Tuning a nanobody against Complexin-2

The target is Complexin-2 from Eubacterium, possibly a single domain of it: MNKFITVYNIMLFVWHAVSEYKDRDISDDAVCEEMVRELNGICRAYPEEHEKSLVRTIATAIMEYIYEK

The starting binder is a 126-residue nanobody: QVQLQESGGGLVQAGGSLRLSCAASGGLIRFYTMAWFRQAPGKAREFAAGISPSGSRTDYEDSVKGRFTISRDNAKNTMYLQMNSLKPEDTAVYYCAALFLRDSDDLSVQDEYYYWGKGTQVTVSS

A model of the two together, with the target as the first chain:
Amino acid sequence: MNKFITVYNIMLFVWHAVSEYKDRDISDDAVCEEMVRELNGICRAYPEEHEKSLVRTIATAIMEYIYEK
Amino acid sequence: QVQLQESGGGLVQAGGSLRLSCAASGGLIRFYTMAWFRQAPGKAREFAAGISPSGSRTDYEDSVKGRFTISRDNAKNTMYLQMNSLKPEDTAVYYCAALFLRDSDDLSVQDEYYYWGKGTQVTVSS
């Protein structure tokens, strides 16, 4: 059951970080760097490598879906 | 899955210049820390230059500082390495590499890079 809560929290944190930028221009390098920095903060909050890997995977999938045409 | 392809390598006389390109597909490099690593014959692969997602931070191996310039054009999804004042010791296969969500502030940590190109040969003759 701990893993279910972890997955939920990672999805929630990534969603919150990405959603803050829905009305921002991420082609602006400063805005993009700010968003990546927030996502890095989520990744650093999880000490286990498999948890970091999950953060990276979820964030990558969401970013590619939202921003790739 | 980001896929990386290097180009621009070749044979050049000492003192000459080359510009390497790393074109990316399958993902947007503006989210990635990018780097060039190089491997000389019979040596371990080593860091040459690294660049943050925005390009605001760059770092260089001491032996290339002042001669090499890393840059990126996020709109073209391409990273570059301008190599000036080339020396025979710069002879190596050059690899581009990419990393999302960096765990440390050190751009030179080879084991953190997830995506790698196949490499391009640079040969500098005396």

The site is mostly helical. It combines hydrophobic target residues such as V36, L39 and M63 with acidic ones (D29, E33, E64) and basic ones (R44, K52, R56). Numbering runs sequentially along each chain and follows no antibody scheme.

Every structure and binding outcome here comes from computation, not experiment. Each mutant adds one substitution to the running best, and only predicted improvements are carried forward.

The first mutant is G27P, in the binder's CDR1, where glycine only grazes target E64. Predicted binding improves over the running best, so P27 stays. The proline rests against target E64 and E68, while binder L28 shifts from target Y67 to M63 and E64. Binder F31 also leaves Y67, and binder P53 meets target V36. The ring probably adds contact surface and steadies the loop.

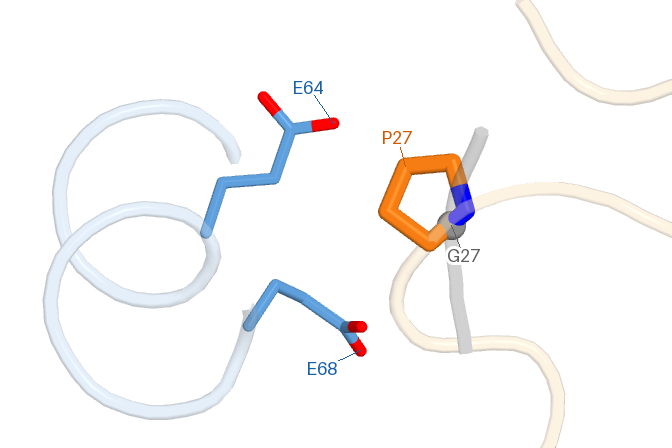
G27P beside target E64 and E68, with the old residue gray, the new one orange and the target's residues blue. Throughout, dashed lines are the polar contacts of just the one model drawn; some don't hold up in repeat predictions, and the text doesn't count them.

F100Q changes a CDR3 phenylalanine that lies against target A59, T60 and M63 and makes a backbone hydrogen bond to R56. The substitution severely compromises predicted affinity. Glutamine offers only a hydrogen bond to target T60, apparently a poor trade for an aromatic ring covering a largely nonpolar patch.

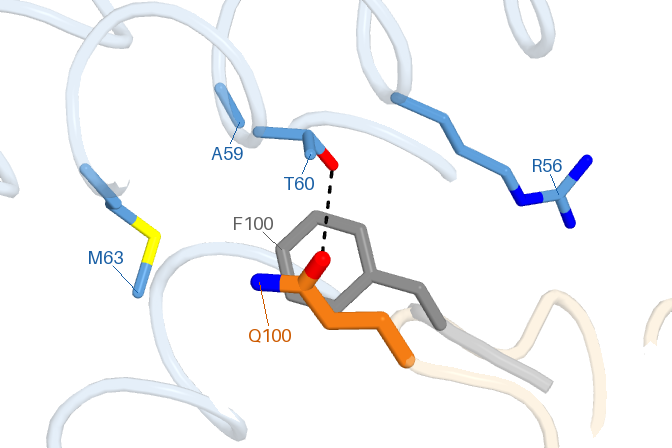
F100Q with target R56, A59, T60 and M63.

Y114E replaces a CDR3 tyrosine that just brushes target E49 and R56. Compared with the running best, it is predicted to preserve affinity, and it is not kept. Glutamate still skims target R56, which gains contact with binder F100 and loses a backbone hydrogen bond from binder L101. The position seems peripheral.

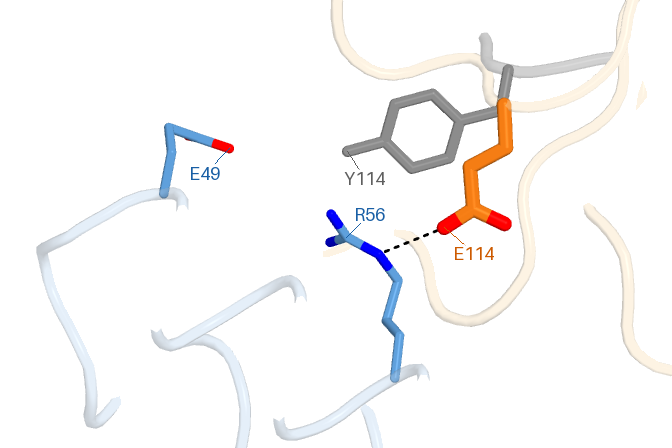
Y114E with target E49 and R56.

In CDR2, P53I replaces a proline that touches target V36. Of the two designs, the mutant is the better predicted binder by a wide margin, and it becomes the running best. Isoleucine spans target C32, E33 and V36 and makes a backbone hydrogen bond to E33. Binder F31 regains target Y67, and framework residue N74 hydrogen-bonds to target D29. Both the larger hydrophobic side chain and the backbone NH, which proline lacks, may contribute.

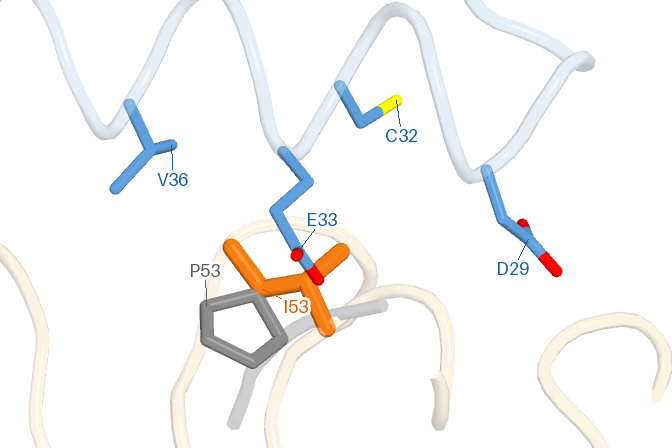
P53I with target D29, C32, E33 and V36.

S104W puts tryptophan in place of a CDR3 serine that lightly touches target R44. Predicted affinity is greatly diminished versus the running best. The tryptophan finds no stable partner. Some contacts appear elsewhere, but binder L28, F31 and S52 lose theirs with target T60, Y67 and E33, respectively. Such distant changes suggest that the bulky ring shifts how the whole nanobody sits.

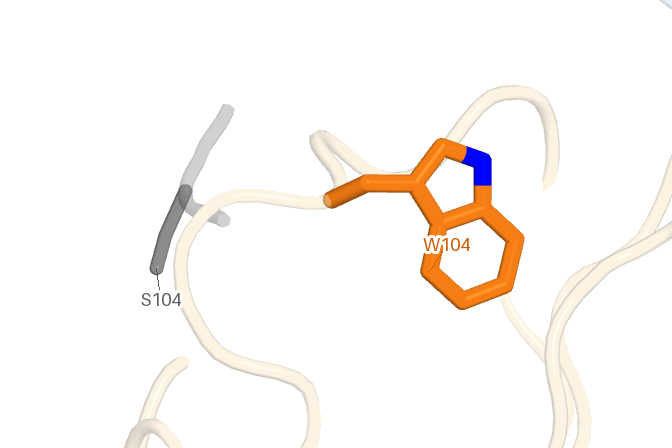
S104W, with the old binder laid onto the new pose and no target residue close enough to draw.

R30E reverses a charge in CDR1. The arginine forms a salt bridge with target D29, hydrogen-bonds to the backbone of I26 and S27, and leans on C32. Modeling suggests that the binder loses a great deal of affinity. Glutamate holds no lasting contact, probably because it cannot donate those hydrogen bonds and is repelled by target D29.

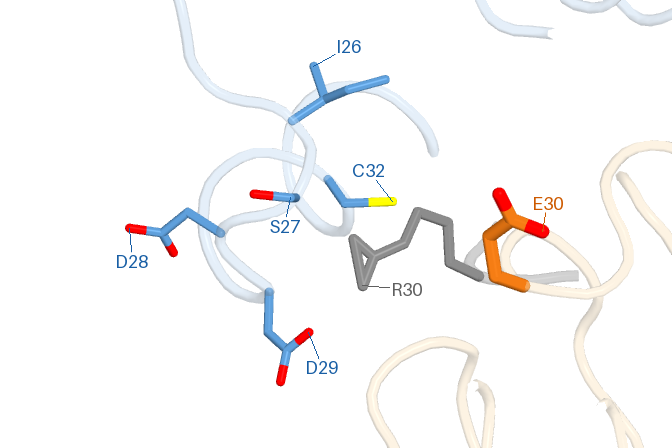
R30E with target I26, S27, D29 and C32.

D103N neutralizes a CDR3 aspartate that has a salt bridge with target K52 and a backbone hydrogen bond to R44. Predicted binding holds steady, so the running best keeps D103. Asparagine preserves the backbone bond and hydrogen-bonds to target K52, which suggests that a neutral polar group of similar size serves about as well as the charge.

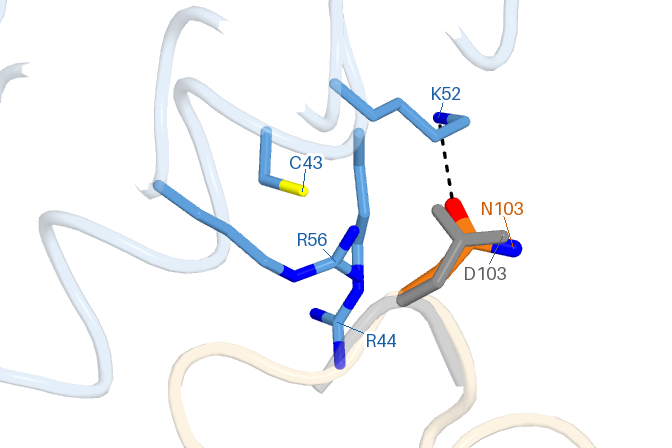
D103N with target C43, R44, K52 and R56.

R30L returns to the arginine that engages target I26, S27, D29 and C32, this time with a hydrophobic replacement. The substitution badly compromises predicted affinity. The mutant cannot be placed reliably on the target, so its contacts are unknown. Since leucine carries no charge, repulsion is unlikely to be the whole story at this position, and losing arginine's polar interactions looks costly in itself.

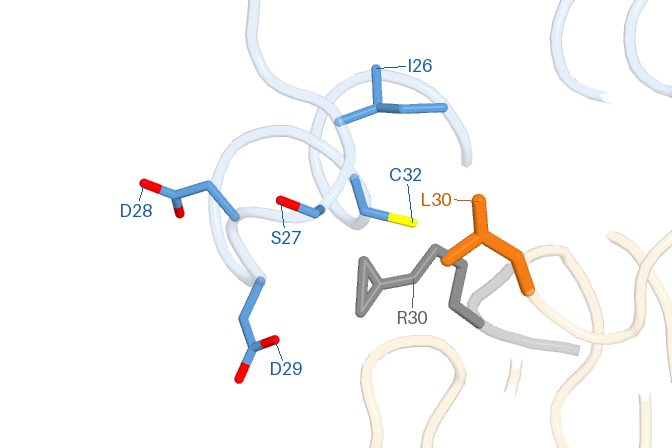
R30L with target I26, S27, D29 and C32.

L28K introduces a charge where a CDR1 leucine nestles among target T60, M63, E64 and E68. Compared with the running best, it is predicted to reduce affinity sharply. Lysine keeps only the contact and backbone hydrogen bond with target E68, while binder P27 loses E68 and binder I53 loses target C32. Despite the nearby acids, this spot appears to favor hydrophobic packing over a complementary charge.

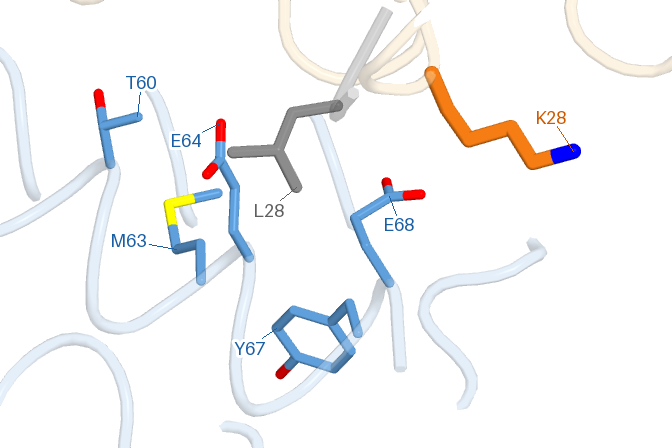
L28K with target T60, M63, E64, Y67 and E68.

F31D swaps in aspartate for a CDR1 phenylalanine surrounded by target I26, C32, V36, M63 and Y67. Between the running best and this mutant, the better predicted binder is the running best, by far. No trustworthy bound arrangement emerges. A short, charged side chain would probably leave this hydrophobic pocket unfilled and pay heavily for shedding its water.

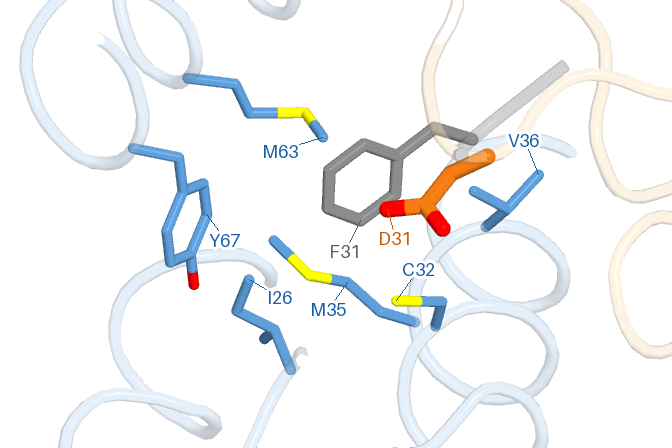
F31D laid onto the earlier design's pose, with target I26, C32, M35, V36, M63 and Y67.

I53L moves the branch point of the CDR2 side chain that covers target C32, E33 and V36. Predicted affinity is diminished versus the running best. Leucine reaches the same residues but lacks the backbone hydrogen bond to E33, and binder F31 and N74 lose their packing against target Y67 and D29, respectively. Shape seems to matter here as well as hydrophobicity.

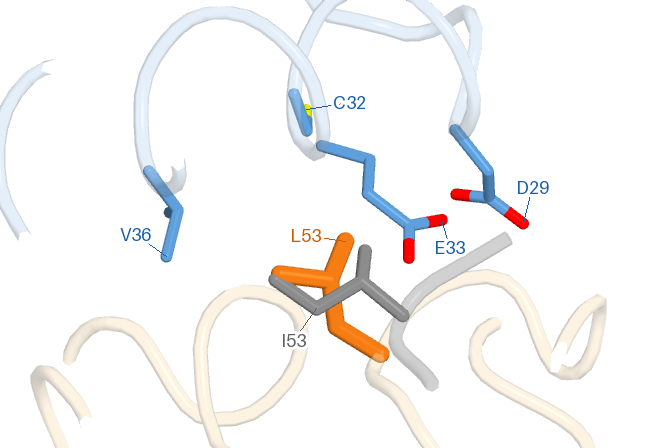
I53L with target D29, C32, E33 and V36.

R57E reverses the charge of a CDR2 arginine that has no persistent contact with the target. Modeling suggests that the binder gains affinity, and E57 joins the running best. The glutamate makes no stable contact either. Elsewhere, binder F100 settles against target R56 and binder R102 gains a backbone hydrogen bond to target R44, while binder I53 loses its backbone bond to target E33 and binder D103 nears the like-charged target E49. These mixed changes do not clearly explain the gain.

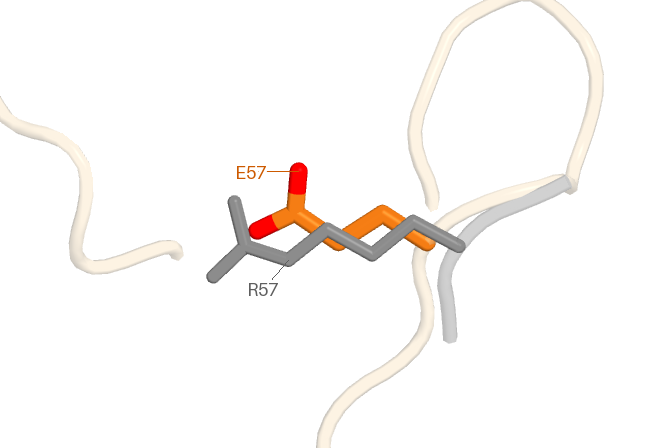
R57E, with no target residue close enough to draw.

S54K replaces a CDR2 serine that sits against target D29 and E33, hydrogen-bonding to E33 through both backbone and side chain. Predicted binding deteriorates steeply versus the running best. Lysine keeps the backbone bond and also reaches target A30, but the hydroxyl's bond is gone, and binder F100 loses its packing against target R56. A small, well-placed donor seems to suit this acidic patch better than a long positive side chain.

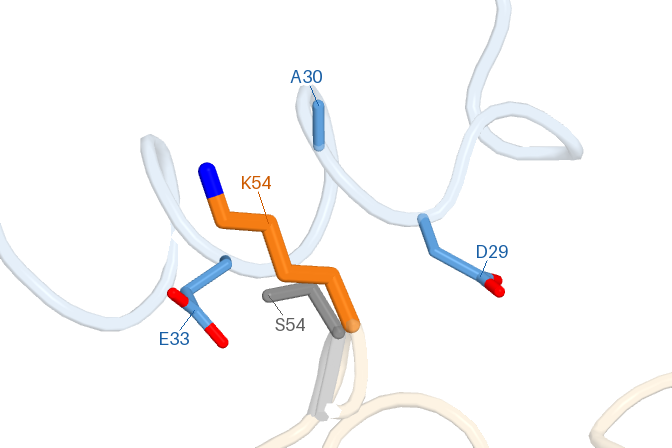
S54K with target D29, A30 and E33.

R30T puts a short polar residue in place of the arginine that bonds to target I26, S27 and D29 and touches C32. The substitution compromises predicted affinity. Threonine manages only a glancing contact with target C32. As with glutamate and leucine, the likely problem is the loss of arginine's combined reach, positive charge and hydrogen bonding.

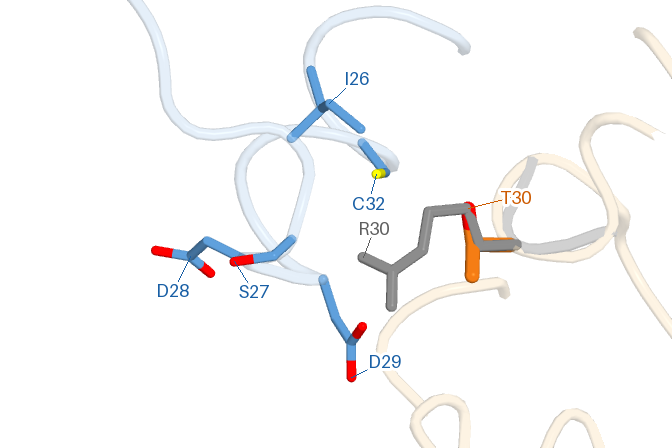
R30T with target I26, S27, D29 and C32.

S54G removes the serine side chain that contacts target D29 and hydrogen-bonds to E33. Compared with the running best, it is predicted to reduce affinity. Glycine retains only the backbone bond to target E33. Both replacements at this position give up the side-chain hydrogen bond, which supports the idea that the hydroxyl matters.

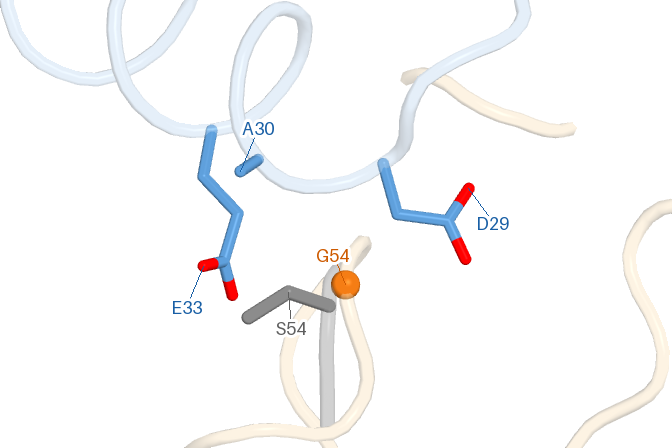
S54G with target D29, A30 and E33.

D103Y brings an aromatic ring to the CDR3 position where aspartate pairs with target K52, bonds through its backbone to R44 and lies near E49. Of the two designs, the better predicted binder is the running best. Tyrosine lies against target C43, K52 and R56 and hydrogen-bonds to R56, but the salt bridge disappears, as do the backbone bonds from binder positions 102 and 103 to target R44. Asparagine keeps polar links to both K52 and R44, which may be why it fares differently.

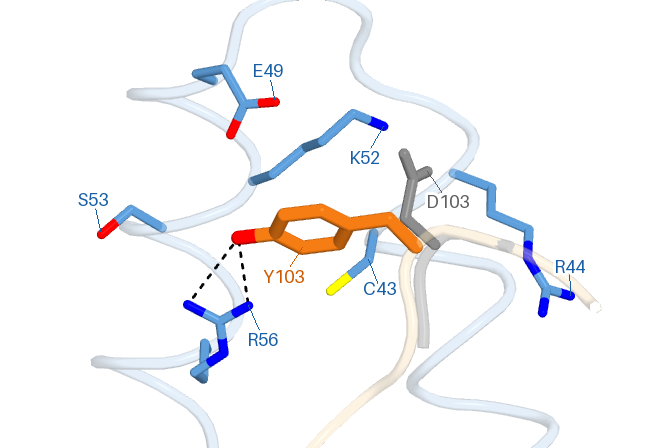
D103Y with target C43, R44, E49, K52 and R56.

E112K reverses the charge of a CDR3 glutamate that forms a salt bridge with target R56. Predicted affinity is retained from the running best, and the substitution is not kept. Lysine only grazes target E49, and binder R102 and D103 lose their backbone bonds to target R44. The contacts do not explain why these losses cost so little.

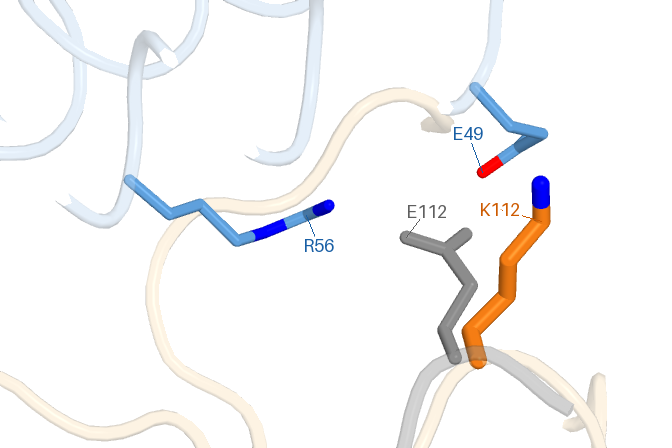
E112K with target E49 and R56.

The best design overall carries G27P, P53I and R57E. It has a confidently modeled interface and is predicted to bind far better than the starting nanobody.

Its sequence is: QVQLQESGGGLVQAGGSLRLSCAASGPLIRFYTMAWFRQAPGKAREFAAGISISGSETDYEDSVKGRFTISRDNAKNTMYLQMNSLKPEDTAVYYCAALFLRDSDDLSVQDEYYYWGKGTQVTVSS

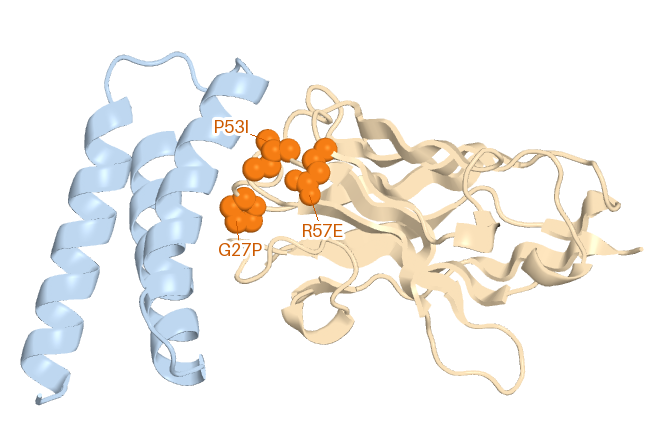
The whole final complex, with the target pale blue, the binder pale orange and the side chains that differ from the start as orange spheres.

Against this target, the predictions favor a hydrophobic center. Binder F31 fills the pocket around target C32, V36, M63 and Y67, while binder L28 and F100 cover the helix around target T60 and M63. Proline at binder position 27 and isoleucine at 53 extend that packing, with isoleucine preferred even over leucine.

Around the center, they favor polar side chains of the right length: arginine at binder position 30 for target D29 and the neighboring loop backbone, serine at 54 for target E33, and aspartate or asparagine at 103 for target K52. Binder L101 and D105 also contact the target but are untested. Glutamate is favored over arginine at binder position 57 for unclear reasons, and positions 112 and 114 tolerate the substitutions tried.

The predictions argue against putting polar or charged residues in the hydrophobic center, placing bulky aromatics at binder positions 103 and 104, or trading a well-fitted side chain for lysine simply because the target has acids nearby.